# Nanobody mutations at the interface with a Panacea domain protein

The starting design was a nanobody directed at an antitoxin SocA-like Panacea domain-containing protein from *Ligilactobacillus salivarius*. All structures and effects of mutations described here were computed, not measured. Residues are numbered sequentially along each chain, not by an antibody scheme.

Target sequence: MMEKFELQSPMAVANFIIGVAKKEDKPVTNLKLQKVLFFLQGYCLSEYDTPLINGNFSKWRYGPVEEEVYGDFKYYGPAPIENKSIYFNKEKIEFYSEEVNLPNEFKKILQEVISKMLDVETWELVNLTHYHSSWKDYKEQVLAQIVIHYTNEEIAACFNDCRLKLGV

Starting design: QVQLVESGGGLVRPGGSLRLSCAASGSTSGLGDMGWYRQAPGKQRELVARISIGGGTKYADSVKGRFTISRDNAKNAVYLQMNSLKPEDTAVYYCNAGLKYEPGGYYWGQGTQVTVSS

Predicted complex (target, then binder):
């Protein structure tokens, strides 16, 4: 049965991944988070013909990056992310975090997919994106810091070509 | 190619202070954020503090209010003022610098030992 779901903000999905990583004691860095986000988008495009994440992935030196998520966690540098991104609402004088709004059964499916992706070493995830034509064919432009976004077709193709190594 | 050299570590009593310094040399024009990390025996390396080229900072909860990170962009140097030191702060402290706009492009120093003991 095909799951029906709405697009989720990049930060909501990032927080969901961080939650899974924390629950399973599988620390995630910003770099690894970006790859898991990218491959999770590819999973949804491939399995459901529908994107999960309402955002773009840019082709950067170390593979795909969702720039909003990168910015919120960049201060960790190479260290694992300890906490979800939390914002302050000045009008209500309260803290909040963006959370996915998805059916519970679909969350369970995504948790299992994320868990398998988290078991792949970070630099293997980077290499999977680097050796795929969706990044490799643009390497000179990427290293020249020319802004290029992945298309949904490229994201799905990269995921499908890599899914055996991702374990999903 | 960038090299980072730390200094200022040593032995200090609980409640004491130390100031760590780290200087970057080599091809430093592409450097962005810099920071301090620490590793105690048998533990993973953890963030202590990080500072952007524009001056924004992040601190580990365990050091907030006691440690202050600062930088001198002209010298490509980063500093960590450590006050009210506790035995739990004992670790090797590592300087780290990242490339601008490039997650995954990081340089590490060799580390400097900080020991807080009676």
């Amino acid at each position: 049965m095909m799951e029906k779901f709405e697009l989720q903000s990049p930060m909501a999905v990032a927080n969901f991944i961080i939650g899974v990583a924390k629950k399973e004691d599988k620390p995630v860095t910003n770099l690894k988070l970006q790859k898991v986000l990218f491959f999770l988008q590819g999973y949804c495009l491939s399995e459901y013909d529908t994107p999960l994440i309402n955002g773009n992935f840019s082709k950067w030196r170390y593979g795909p990056v969702e720039e909003e998520v990168y910015g919120d966690f960049k201060y960790y540098g190479p260290a694992p992310i300890e906490n979800k991104s939390i914002y302050f609402n000045k009008e209500k004088i309260e803290f909040y975090s963006e959370e996915v709004n998805l059916p519970n059964e679909f969350k369970k499916i995504l948790q299992e997919v994320i868990s398998k992706m988290l078991d792949v070493e970070t630099w293997e995830l980077v290499n999977l994106t680097h050796y795929h034509s969706s990044w490799k064919d643009y390497k000179e432009q990427v290293l020249a810091q020319i802004v290029i976004h992945y298309t949904n077709e490229e994201i799905a193709a990269c995921f499908n070509d890599c899914r055996l190594k991702l374990g999903v | 190619q960038v090299q980072l050299v730390e200094s200022g570590g040593g032995l200090v009593r609980p409640g004491g202070s130390l100031r760590l310094s780290c200087a970057a040399s080599g091809s430093t024009s592409g450097l962005g954020d810099m920071g301090w990390y620490r590793q105690a025996p048998g533990k993973q390396r953890e963030l202590v503090a990080r500072i952007s080229i524009g001056g924004g900072t992040k601190y580990a909860d365990s050091v907030k209010g006691r440690f202050t990170i600062s930088r001198d962009n002209a010298k490509n140097a980063v500093y960590l003022q450590m006050n009210s030191l506790k035995p739990e702060d004992t670790a090797v402290y590592y300087c780290n610098a990242g490339l601008k706009y490039e997650p995954g492009g990081y340089y590490w120093g060799q580390g400097t030992q900080v020991t807080v003991s009676s």

The nanobody sat across a helix and neighbouring loops. Its CDR1 residue Asp33 formed a salt bridge with target Lys74, while CDR2 residues Arg50, Ser52 and Lys58 gathered around target Tyr75. Framework Tyr37 hydrogen-bonded to the backbone of target Tyr76 and joined Asn96, Tyr106 and Trp108 around target Pro78. In CDR3, Glu102 met target Arg61 and Tyr62, and Pro103 rested on target Trp60, Val65 and Tyr70.

## Asp33→Val, Lys58→His, Tyr101→Phe and Gly104→Ser

Judged against the starting design, this variant's predicted hold on the target was far looser. No reliable pose emerged. Valine could not keep Asp33's salt bridge to target Lys74, a plausible cost, but the other mutations may have contributed.

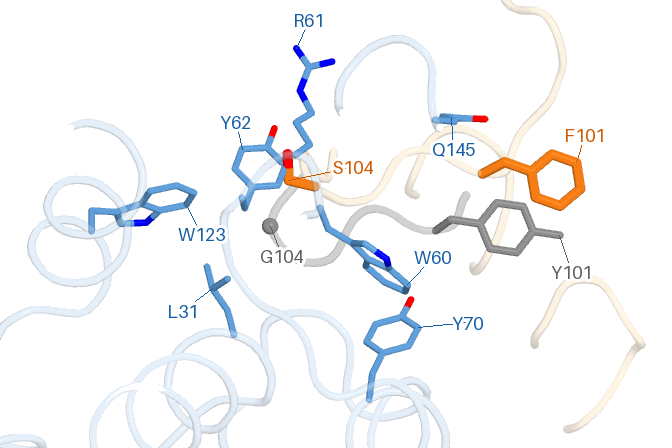
Tyr101→Phe and Gly104→Ser overlaid on the earlier pose near target Trp60, Tyr62 and Tyr70, with old side chains gray, new ones orange and target residues blue. In every panel, a dashed line is a polar contact in that particular model; the discussion ignores those that don't recur across predictions.

## Glu102→Asp, Gly105→Ala and Tyr106→Leu

Owing to these CDR3 mutations, the modelled complex weakened greatly. Its arrangement became uncertain. The shorter aspartate may have missed Glu102's hydrogen bond to the backbone of target Arg61, and leucine lacked the ring that had covered target Gly77 and Pro78.

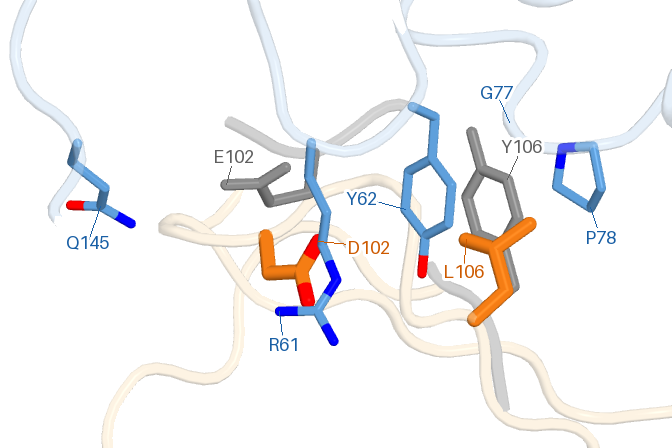
Glu102→Asp and Tyr106→Leu overlaid on the earlier pose near target Arg61, Gly77 and Pro78.

## Gly105→Lys

Under Gly105→Lys, the predicted interface became much weaker. Gly105 had only grazed target Tyr62, and the variant had no dependable pose, so contacts did not explain the result. Glycine's flexibility may have mattered in this version of the nanobody.

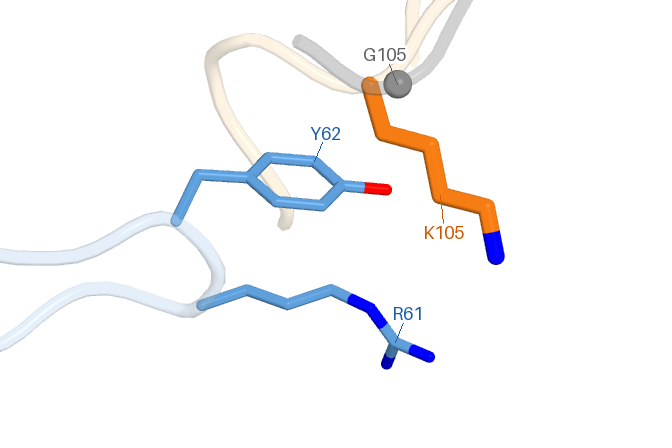
Gly105→Lys beside target Arg61 and Tyr62.

## Asn96→Met, Tyr101→Thr, Glu102→Tyr and Tyr106→Arg

These mutations altered much of CDR3, and the predicted grip loosened sharply. The variant could not be placed with confidence. Asn96 and Tyr106 had both lain against target Pro78, and Glu102 against target Arg61, so two parts of the interface were changed at once.

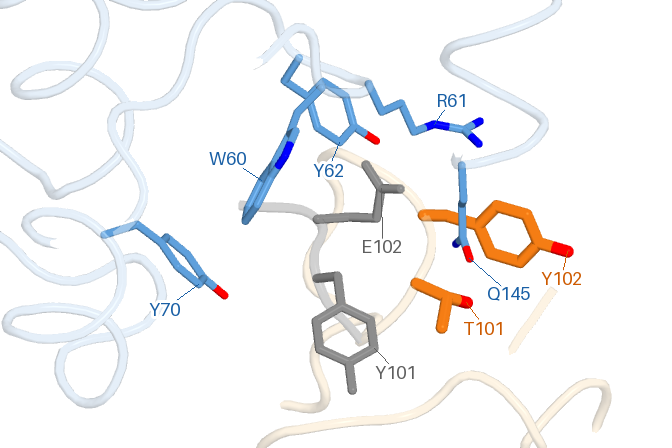
Glu102→Tyr and Tyr101→Thr overlaid on the earlier pose near target Trp60, Arg61 and Tyr62.

## Thr57→Asn, Asn96→Asp, Tyr101→Leu and Gly104→Lys

This combination was a large loss for predicted binding. It yielded no trustworthy pose. Of the replaced residues, only Asn96 had made substantial contact, with target Pro78. A charge beside that nonpolar ring may have been costly, although it was not tested alone.

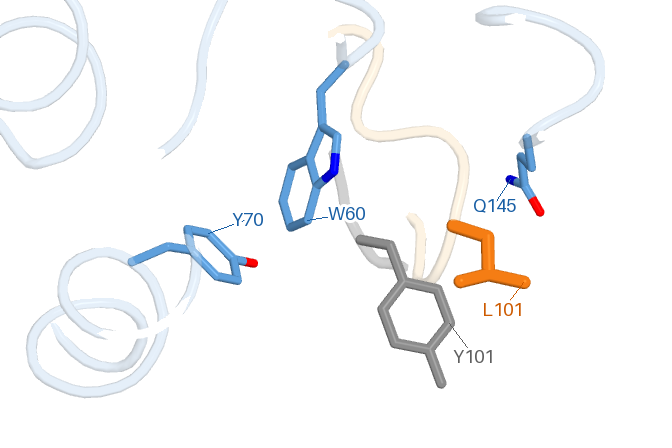
Tyr101→Leu overlaid on the earlier pose near target Trp60, Tyr70 and Gln145.

## Gly30→Thr, Gly32→Asp, Arg50→Thr and Lys58→Phe

Compared with the starting design, this variant's predicted hold was firmer. Where glycine had made no steady contact, Asp32 formed a salt bridge with target Lys74. Thr50 traded arginine's packing on target Tyr75 and Gly77 for a hydrogen bond to the Tyr75 backbone. Phe58 lay against target Tyr75 and Tyr76, as lysine had, while Thr30 stayed out of steady contact. Framework Leu47 reached target Ala79, and Ser52 lost its packing on target Tyr75.

Replacing positive charges and adding a negative one near a target lysine plausibly helped, though no mutation could be credited individually. All were carried forward in what became the best design so far.

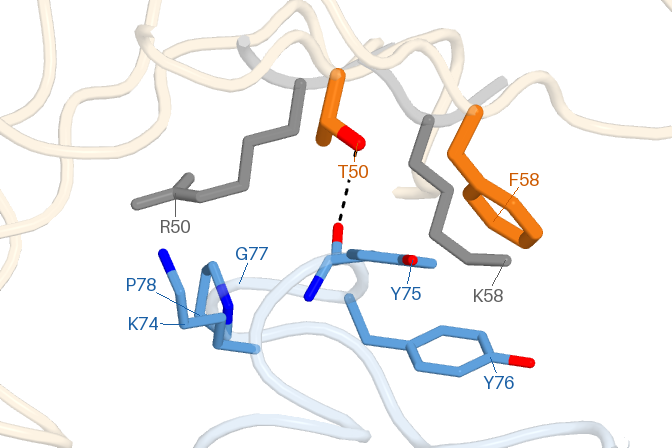
Arg50→Thr and Lys58→Phe beside target Lys74, Tyr75 and Tyr76.

## Gly105→Lys in the updated design

Owing to Gly105→Lys, the modelled complex weakened relative to the best design so far. Lysine lay against target Tyr62, which glycine had only brushed, so the added contact did not account for the decline. The mutation was dropped.

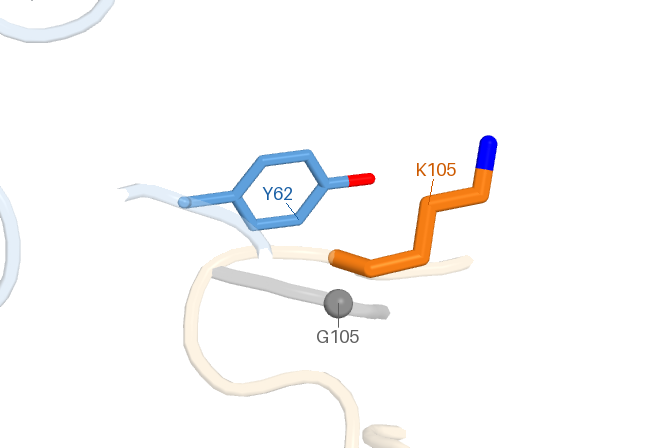
Gly105→Lys beside target Tyr62.

## Asp33→Gly, Pro103→Asp, Gly105→Leu and Tyr106→Leu

Under these mutations, the predicted interface became far weaker. No convincing pose remained. The variant lacked Asp33's charge opposite target Lys74 and Tyr106's ring over target Pro78, and it put an acid where proline had met target Trp60 and Tyr70. Any of these could have contributed.

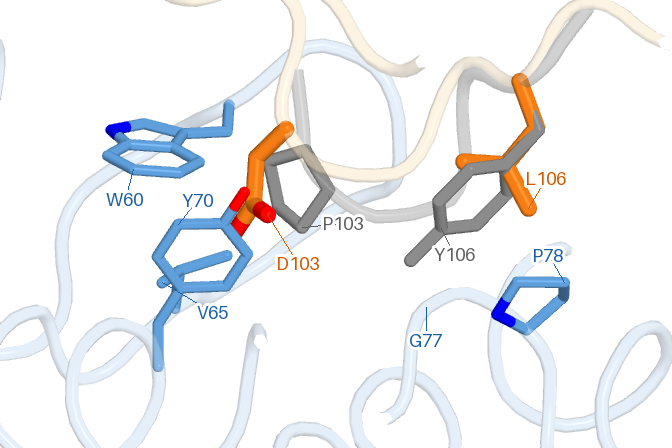
Pro103→Asp and Tyr106→Leu overlaid on the earlier pose near target Trp60, Tyr70 and Pro78.

## Tyr106→Asp

The binder was altered by Tyr106→Asp alone, and its predicted grip loosened greatly. The pose became unreliable. In the best design so far, Tyr106 covered target Gly77 and Pro78 and hydrogen-bonded to the Gly77 backbone. Aromatic rings stack well on proline, so a small, charged side chain was probably a poor substitute.

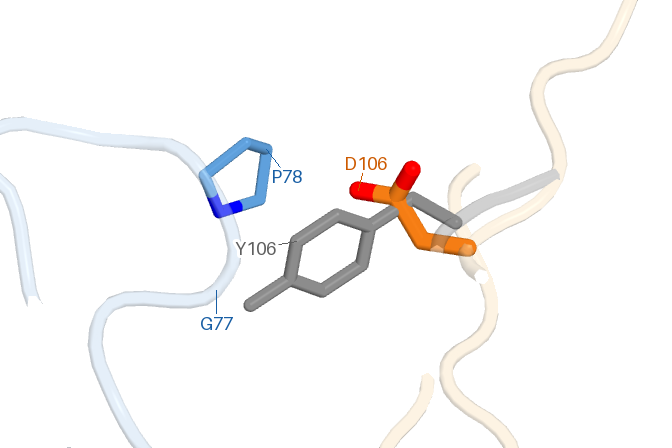
Tyr106→Asp overlaid on the earlier pose near target Gly77 and Pro78.

## Glu102→Asp, Gly105→Tyr and Tyr106→Asp

These mutations were a large loss for predicted binding. Again no pose was dependable. Tyr106→Asp had been damaging by itself, so little could be inferred about shortening Glu102 beside target Arg61 or adding a ring near target Tyr62.

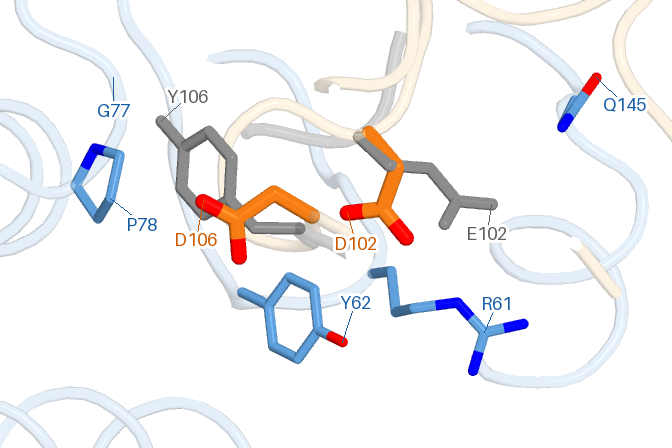
Tyr106→Asp and Glu102→Asp overlaid on the earlier pose near target Arg61, Gly77 and Pro78.

## Thr50→Ser, Tyr101→Phe, Glu102→Tyr and Gly105→Ala

Judged against the best design so far, this variant's predicted hold was far looser. Its placement was uncertain. Serine retained the hydroxyl that could bond to the backbone of target Tyr75, whereas Glu102→Tyr removed a negative charge beside target Arg61. The cause remained unresolved.

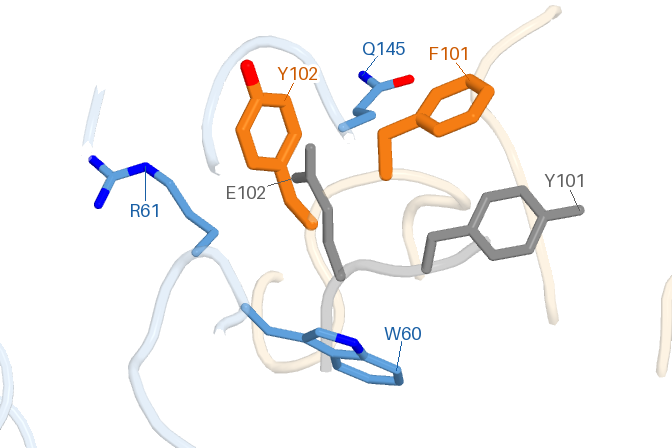
Glu102→Tyr and Tyr101→Phe near target Trp60, Arg61 and Gln145.

## Gly104→Leu

Owing to Gly104→Leu, the modelled complex strengthened. Glycine had only skimmed target Leu31 and Tyr62, but leucine settled against target Asn30, Leu31 and Tyr70. Framework Tyr37 also gained contact with target Ala79. The branched side chain probably filled a largely nonpolar recess, and it was carried forward.

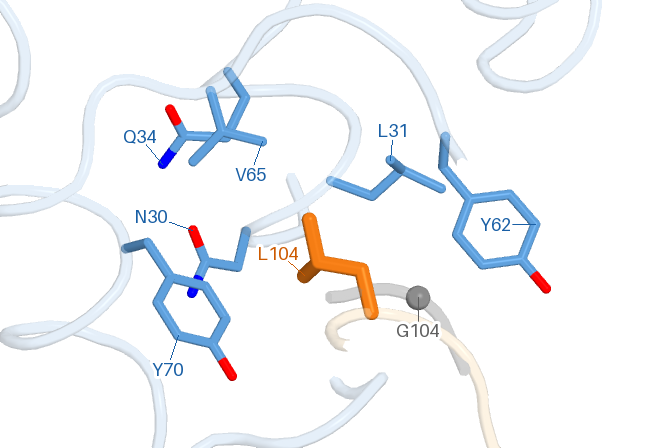
Gly104→Leu beside target Asn30, Leu31 and Tyr70.

## Pro103→Leu, Leu104→Gly and Gly105→Lys

Under these mutations, the predicted interface became stronger than in the best design so far. Leu103 kept proline's contacts with target Trp60 and Tyr70 and took over target Asn30 and Leu31 from Leu104. The restored Gly104 made only glancing contacts, and Lys105 lay on target Tyr62. Elsewhere, Asp32 gained a hydrogen bond to target Tyr70, Lys100 and Tyr101 closed onto target Trp60, and Tyr37 left target Ala79.

The recess apparently accepted leucine from either position. Gly105→Lys had twice lowered predicted binding alone, so it was either tolerated in the remodelled loop or outweighed by the other mutations. The whole set was kept.

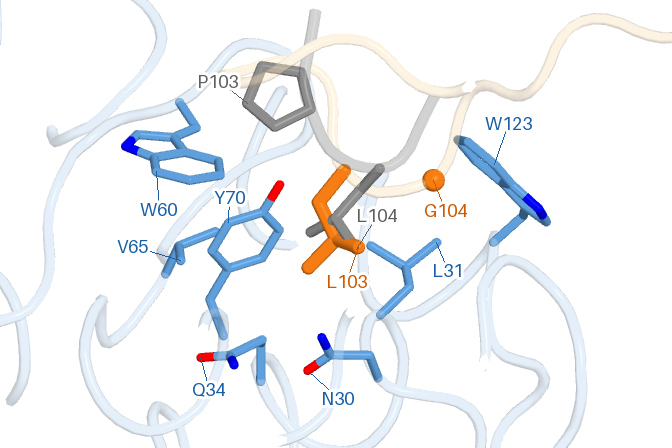
Pro103→Leu and Leu104→Gly beside target Asn30, Leu31, Trp60 and Tyr70.

## Thr50→Leu

With Thr50→Leu, the binder's predicted grip loosened sharply. Leucine still touched target Tyr75 but had no hydroxyl to bond to its backbone, and Leu47 lost contact with target Tyr76. The missing bond, perhaps with the extra bulk, was the likely cause.

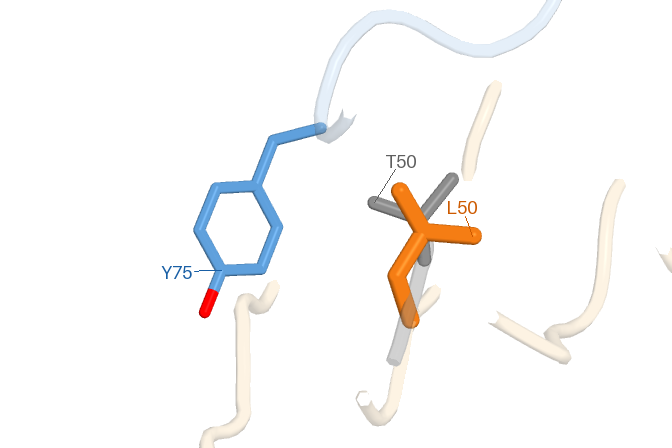
Thr50→Leu beside target Tyr75.

## Asp33→Ser, Thr50→Asp and Tyr101→Asn

This combination was a large loss for predicted binding. Ser33 lost the salt bridge to target Lys74, and Asp50 lost the hydrogen bond to target Tyr75. Asn101 stayed on target Trp60 but gave up contact with target Gln145 and a backbone hydrogen bond to target Arg61. Asp32's bond to target Tyr70 and Lys100's contact with target Trp60 also disappeared. A new salt bridge from Glu102 to target Arg61, and Leu103's new contact with target Gln34, evidently did not compensate.

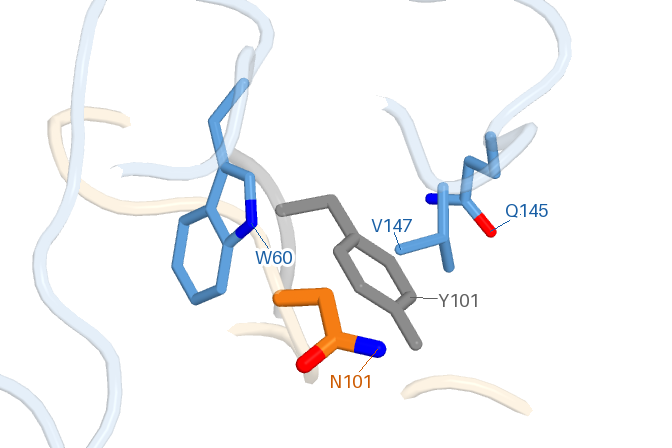
Tyr101→Asn beside target Trp60, Gln145 and Val147.

## Asp33→Gln, Lys100→Arg, Tyr101→Thr and Gly104→Arg

Against the best design so far, this variant's predicted hold was far looser. No credible pose was found. Glutamine lacked the charge to pair with target Lys74, both Lys100 and Tyr101 had rested on target Trp60, and Arg104 may have crowded the area near target Leu31. These effects could not be separated.

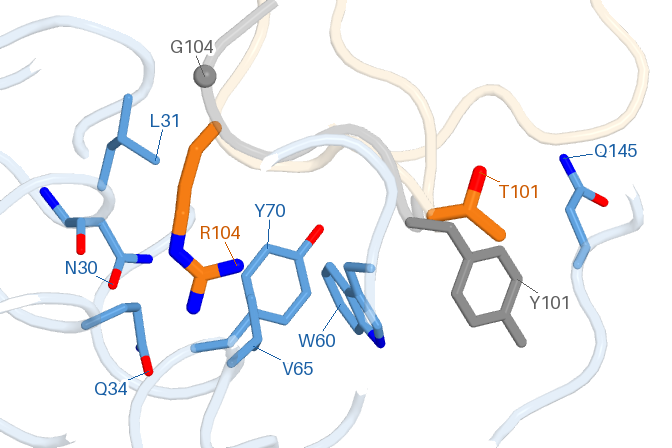
Gly104→Arg and Tyr101→Thr overlaid on the earlier pose near target Leu31, Trp60 and Tyr70.

## The final design and what the target favors

The best design overall carried Gly30→Thr, Gly32→Asp, Arg50→Thr, Lys58→Phe, Pro103→Leu and Gly105→Lys. Its interface was modelled with confidence, and its predicted binding was far better than at the start.

Final design: QVQLVESGGGLVRPGGSLRLSCAASGSTSTLDDMGWYRQAPGKQRELVATISIGGGTFYADSVKGRFTISRDNAKNAVYLQMNSLKPEDTAVYYCNAGLKYELGKYYWGQGTQVTVSS

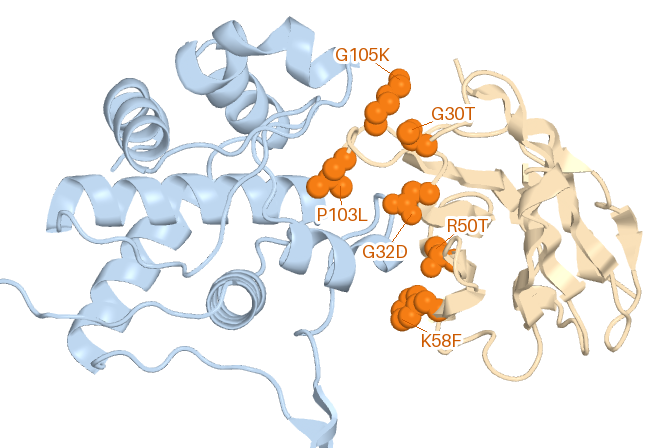
The final complex, with the target pale blue, the binder pale orange and side chains that differ from the start as orange spheres.

The predictions favored a leucine at binder position 103 or 104, filling the recess at target Asn30, Leu31 and Tyr70. They also favored a small hydroxyl-bearing threonine at 50 to bond to the target's Tyr75 backbone, and tyrosine at 106 over target Gly77 and Pro78, alongside the unchanged Tyr37 and Trp108. Support for aspartates at 32 and 33 facing target Lys74, phenylalanine at 58 on target Tyr75, and Tyr101 and Glu102 along target Trp60 and Arg61 came only from combined mutations.

The clearest choices to avoid were leucine at 50, aspartate at 106, and lysine at 105 without the accompanying loop changes. Every design that removed Asp33's charge also had much weaker predicted binding, though that change was never tested alone.